The target is a DUF1722 domain-containing protein from Clostridium novyi.

Target sequence: MLEVKDKEISAIKCTKVLNSIDLEDNKKNLIIKEQLEKYKYLVMERGLEFYTKLIERFTDSYDVIGFYEFIDEVLRENIKEKDFIKTFNEIWKDFNDEVTEAEHKQILKLINNDLDYKKVKEKLRKLAIKYHIKSMETSYYFYY

Starting minibinder sequence: SNPFIDFVNKVRSILRSNGSYSLSSRVYVYRVIMEQINLVIEFYELDAGDPENRRYIYELRRLLKFVERIYRKVFPLYEEERRRASQ

All structures and binding effects described here are computed, and none has been measured.

The first candidate carries I33M/E42R, and its predicted binding is on a par with the starting design. Both substitutions lie on the binder's second helix. Methionine rests against target L18 as isoleucine did, whereas R42 gives up the salt bridge to target K7 and finds no steady partner. The bridge from binder E35 to target K13 also goes, at no evident net cost. The starting design remains the running best.

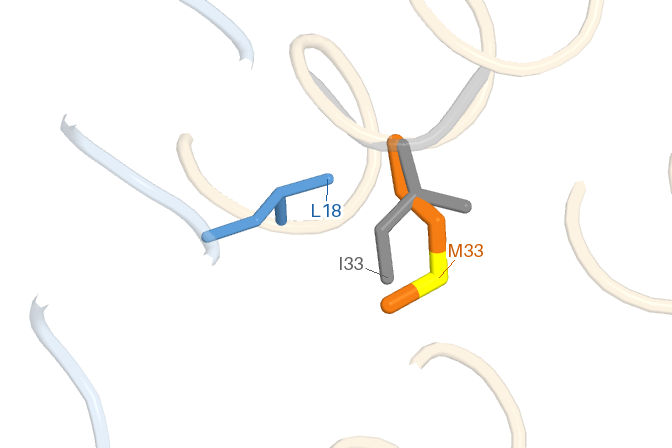
I33M beside target L18, with the old side chain in gray, the new one in orange and target residues in blue. In every panel, a dashed line is a polar contact in that particular model; a bond that most other predictions lack is treated as absent in the text.

Bearing V29Y, the binder is predicted to bind much less strongly. Valine, on the second helix, sits against target I65. Tyrosine reaches target V17 and I21 as well, but binder S25 loses its hold on I65. The ring is probably too bulky for this hydrophobic spot and disturbs the fit around it.

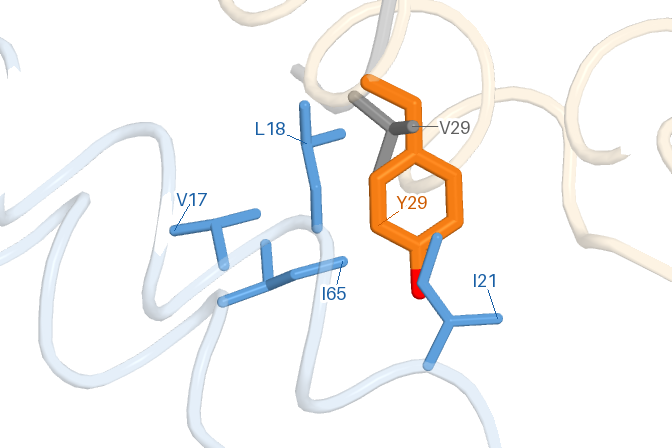
V29Y with target V17, L18, I21 and I65.

S25D/E35D against the running best comes out about equivalent in the prediction. Binder D25 still meets target I65, though it brings a negative charge close to target E69. The shorter D35 only grazes target C14 and loses the glutamate's hydrogen bond to target S10 and salt bridge to K13. These look like losses, so the contacts do not explain the level result.

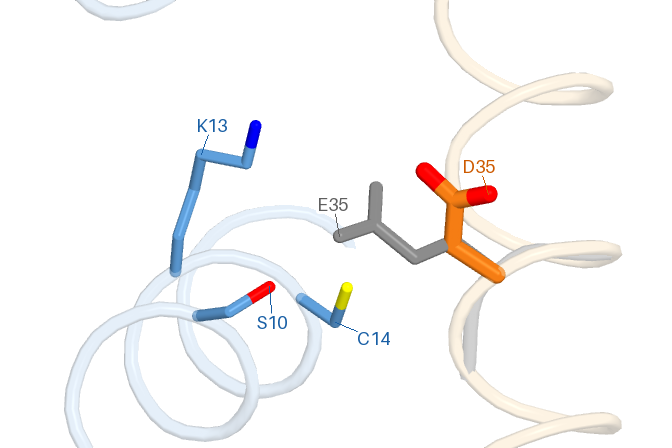
E35D with target S10, K13 and C14.

Given I33L/E42Q, predicted binding drops. Leucine keeps the contact with target L18, glutamine replaces the salt bridge to target K7 with a hydrogen bond, and binder E35 loses its bridge to target K13. Since both bridges also vanished harmlessly in I33M/E42R, the shape of the leucine may matter, but the two substitutions cannot be separated.

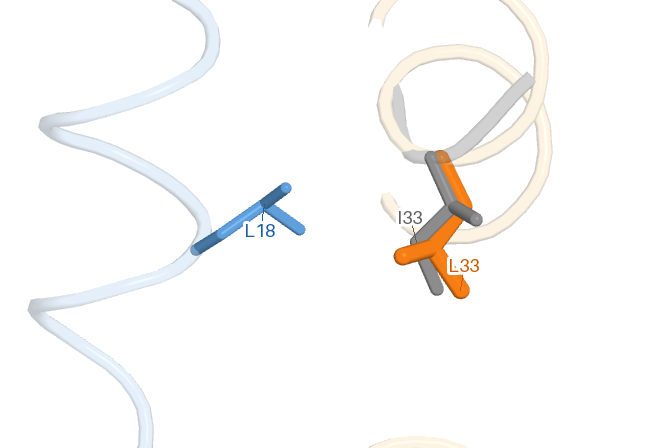
I33L beside target L18.

With E35K, the modelled affinity falls. Lysine still lies along target C14, but the hydrogen bond to target S10 is gone and the salt bridge to K13 becomes a pairing of like charges. As aspartate was tolerated without either bond, repulsion seems the likelier cause.

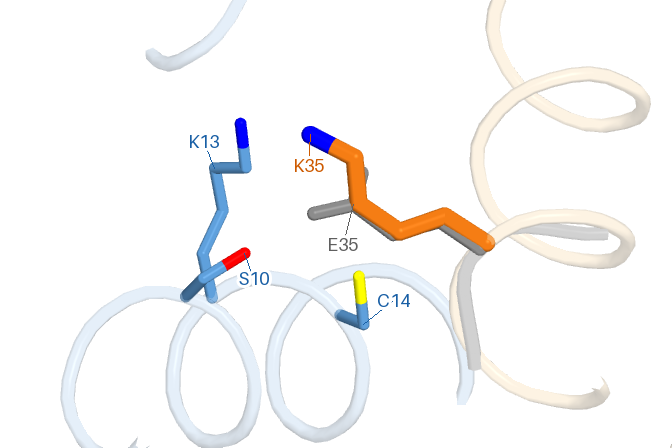
E35K with target S10, K13 and C14.

The predicted interaction suffers badly with I33K/Q36E. Binder I33 and Q36 both lay against target L18, with Q36 also touching C14 and hydrogen-bonding to T15. The variant has no reliable placement on the target, so its contacts cannot be read. Putting charges against a largely nonpolar patch is plausibly costly, though either substitution could be responsible.

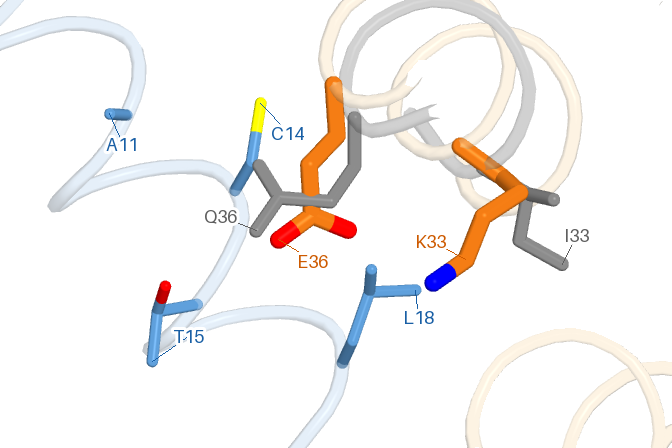
Q36E and I33K with target A11, C14, T15 and L18.

For S24K/Q36Y, the prediction is a gain over the running best. Binder position 24, early in the second helix, only brushes target E69 as either serine or lysine. Y36 gives up the contact with target L18 and the hydrogen bond to T15, and spreads its ring across A11, C14 and T15, while binder E35 loses its hydrogen bond to target S10. The broad ring may suit these small side chains, but lysine near an acidic residue could also help. Both substitutions are carried forward in the new running best.

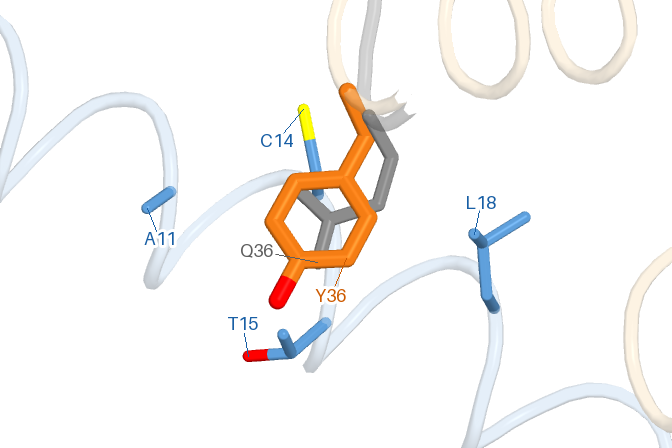
Q36Y with target A11, C14, T15 and L18.

Bearing K24H, the binder is expected to bind with about the same strength. Histidine engages target E69 more closely than lysine did, leaning on it and forming a hydrogen bond. However, binder Y21, in the preceding loop, and S25 both lose contact with target I65. The changes may cancel, and K24 stays.

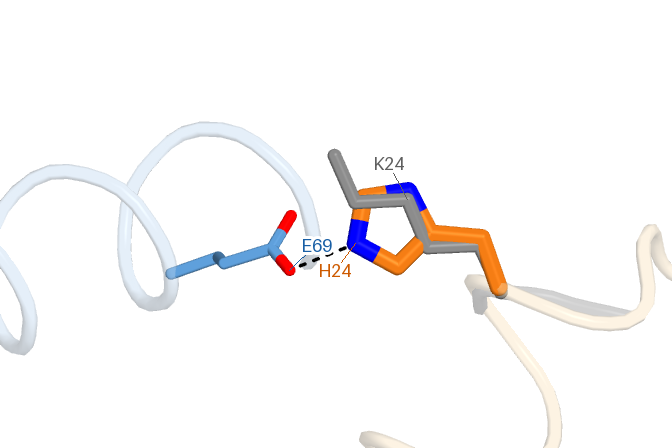
K24H beside target E69.

Y36N against the running best is far weaker in the prediction. Asparagine touches target C14 and L18 but leaves A11 and T15. Binder L39 also loses contact with target S10, although E35 regains its hydrogen bond there. A short polar side chain probably covers too little of this surface.

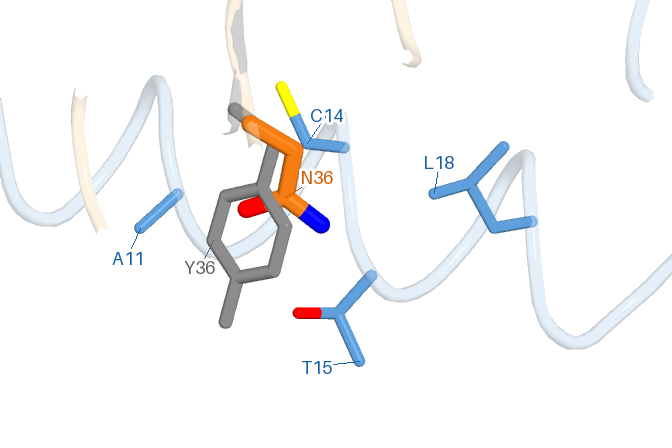
Y36N with target A11, C14, T15 and L18.

Given Y28F/V29M, computed binding drops. On the second helix, F28 keeps target I65, Y68 and E69 and adds V17, but without a hydroxyl it loses the hydrogen bond and contact with D72. M29 touches target I65 but no longer I21, which valine reaches in the running best. Binder Y21 loses its contact and backbone hydrogen bond with target I21, and S25 leaves I65. The missing hydroxyl, the longer side chain at 29, or both could be to blame.

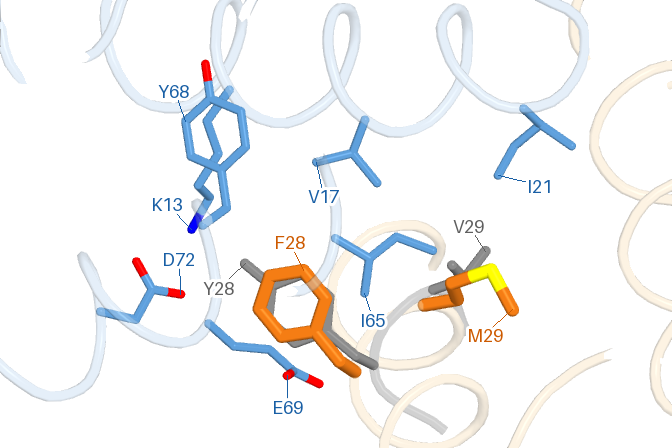
Y28F and V29M with target K13, V17, I21, I65, Y68, E69 and D72.

With S25L/E35Y, predicted affinity falls sharply. Leucine meets target I65 as serine did, and Y35 trades the salt bridge to target K13 for contact and a hydrogen bond with S10, while keeping C14. Elsewhere, binder Y21 loses target I65 and its backbone hydrogen bond to I21, and binder Y28 loses target Y68. Added bulk at either position may be shifting the helix.

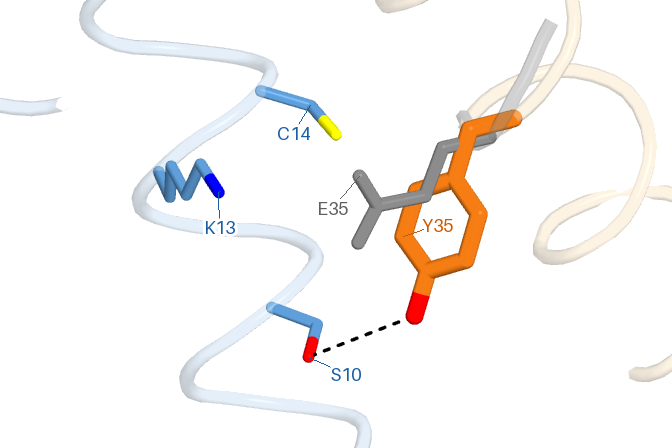
E35Y with target S10, K13 and C14.

The modelled interaction is essentially unaffected by Y36K. Lysine lies along target C14 and L18 and hydrogen-bonds to T15, much as the original glutamine did. Binder E35 recovers its hydrogen bond to target S10, while L39 loses target K7 and S10. The long aliphatic stem probably supplies coverage that asparagine could not, so a ring appears optional. Y36 is retained.

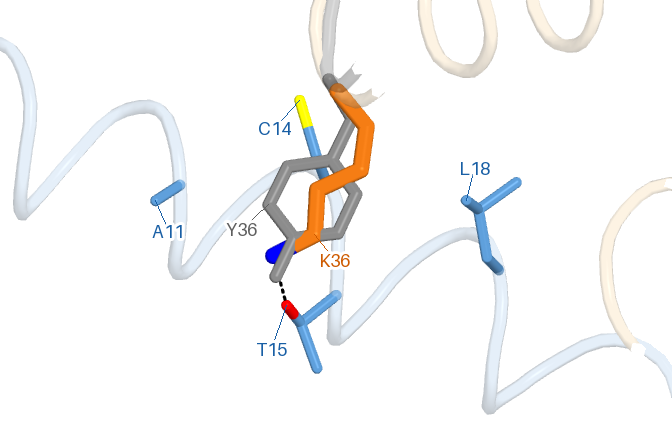
Y36K with target A11, C14, T15 and L18.

For Y36F, the computed result is parity with the running best. Phenylalanine keeps target A11 and C14 and lets go of T15. The tyrosine hydroxyl therefore seems to add little at this position, and the running best is unchanged.

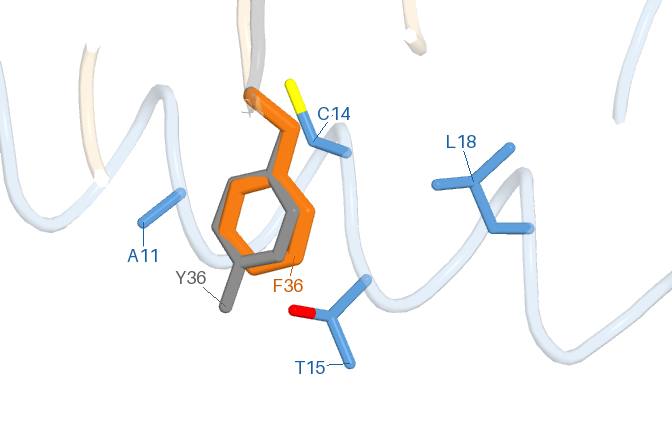
Y36F with target A11, C14, T15 and L18.

Bearing Y28V, the binder is predicted to bind far less strongly. Tyrosine spans target I65, Y68, E69 and D72 and hydrogen-bonds to D72, whereas valine reaches only I65. Binder Y21 and S25 also leave I65, and binder K10 loses its salt bridge to target D22. New contacts from binder Y36 to target T15 and L18 do not compensate, suggesting that the large ring at 28 anchors this end of the helix.

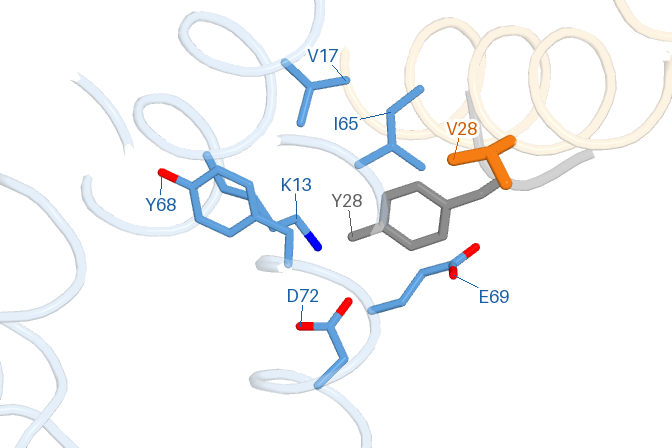
Y28V with target K13, V17, I65, Y68, E69 and D72.

S25A against the running best is about equivalent in predicted strength. Alanine touches target I65 just as serine does, so the hydroxyl appears dispensable and a small side chain sufficient. S25 stays.

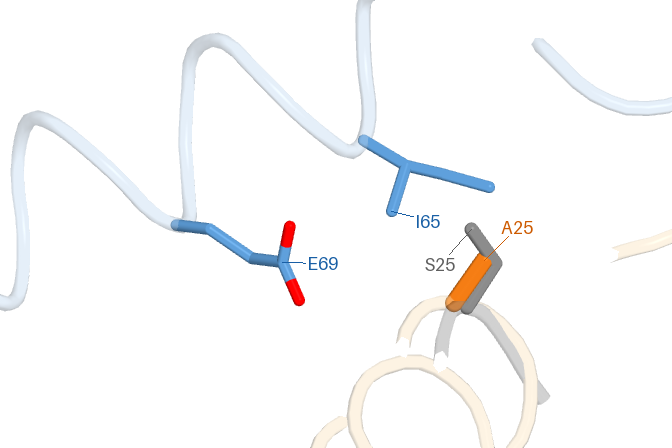
S25A with target I65 and E69.

Given V29T, predicted binding drops. Threonine has nearly the shape of valine, yet it only skims target L18, I21 and I65, where valine sat firmly against the isoleucines. Binder Y21 and S25 lose I65 too. A hydroxyl is probably unwelcome among these hydrocarbon side chains, so polarity seems to matter here as well as size.

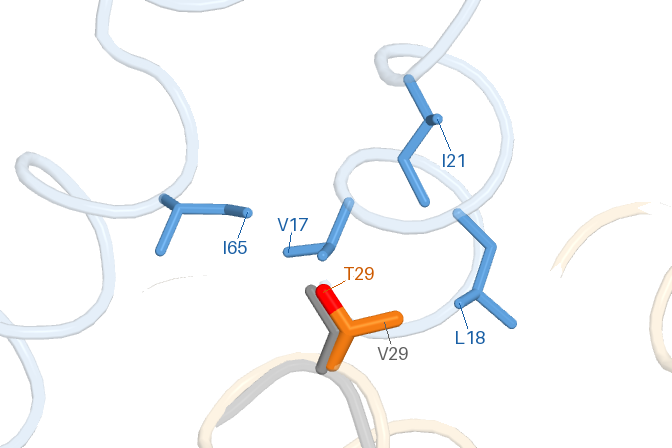
V29T with target V17, L18, I21 and I65.

With K10Q, the predicted affinity rises. This position is on the binder's first helix, where lysine forms a salt bridge with target D22. Glutamine instead hydrogen-bonds to target N19. An exposed salt bridge often yields little once the cost of shedding water is paid, and a neutral amide may be the better match here. K10Q joins the running best.

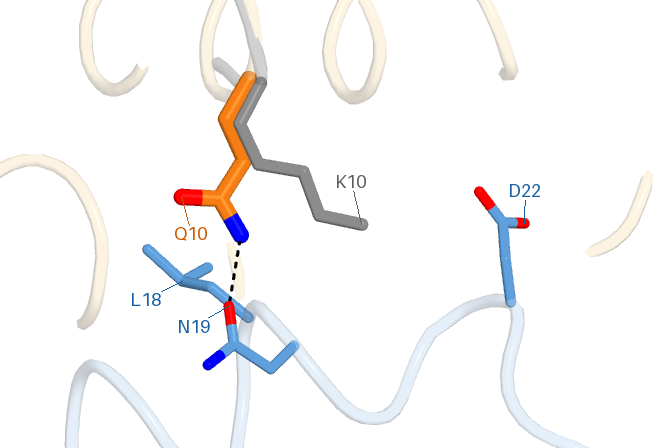
K10Q with target L18, N19 and D22.

The computed interaction is largely unaffected by I33M/Y36M. M33 keeps the contact with target L18, and M36 lies against C14 and L18 in place of the tyrosine's A11, C14 and T15. Binder L39 loses target S10. The result fits the idea that a long side chain can stand in for the ring at 36, and neither substitution is kept.

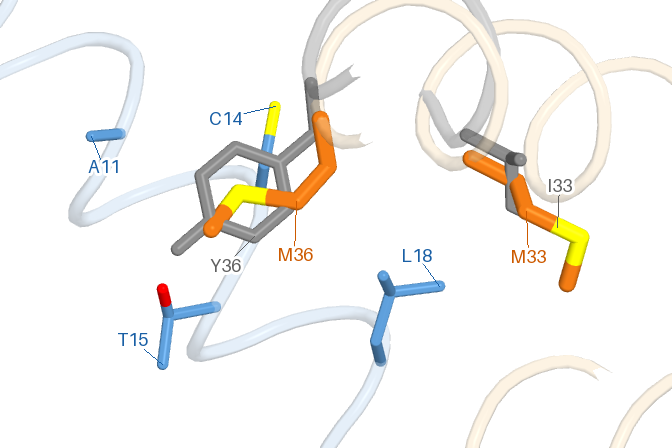
Y36M and I33M with target A11, C14, T15 and L18.

The best design overall is K10Q/S24K/Q36Y, which is predicted to bind more strongly than the starting design, with a confidently modelled interface.

Final sequence: SNPFIDFVNQVRSILRSNGSYSLKSRVYVYRVIMEYINLVIEFYELDAGDPENRRYIYELRRLLKFVERIYRKVFPLYEEERRRASQ

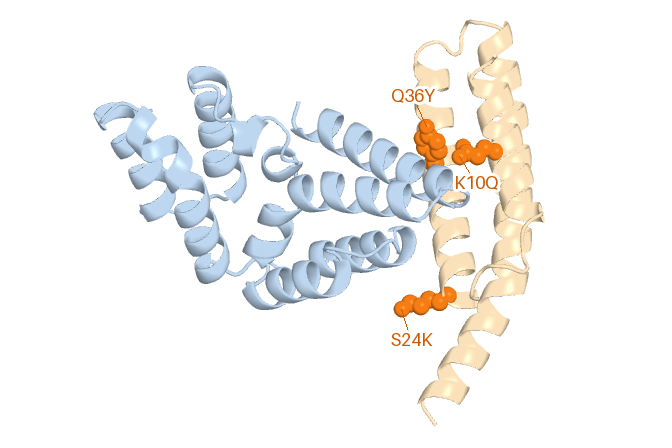
The final complex, with the target in pale blue, the binder in pale orange and the side chains that differ from the start as orange spheres.

The predictions favor a binder that lays its second helix along the target's C14, V17, L18, I21 and I65. Binder position 28 does best as tyrosine, reaching from target I65 to D72, and valine there is very costly. Position 29 favors small, nonpolar valine over either tyrosine or threonine. Position 33 meets target L18 with isoleucine or methionine. Position 36 needs a ring or a long side chain over target C14, with tyrosine, phenylalanine, lysine and methionine comparable and asparagine far poorer. Binder I14, Y21, V32 and L39 complete the hydrophobic contact, although they were never varied.

Around the rim, the predictions favor glutamine over lysine at binder position 10, facing target N19, an acidic residue at 35 beside target K13, and a small residue at 25. Lysine and histidine serve equally at 24, and the salt bridge from 42 to target K7 appears dispensable. They argue against a positive charge at 35 and, with less certainty because the substitutions came in pairs, against bulk at 25 and 35 or the I33K/Q36E charges beside target L18.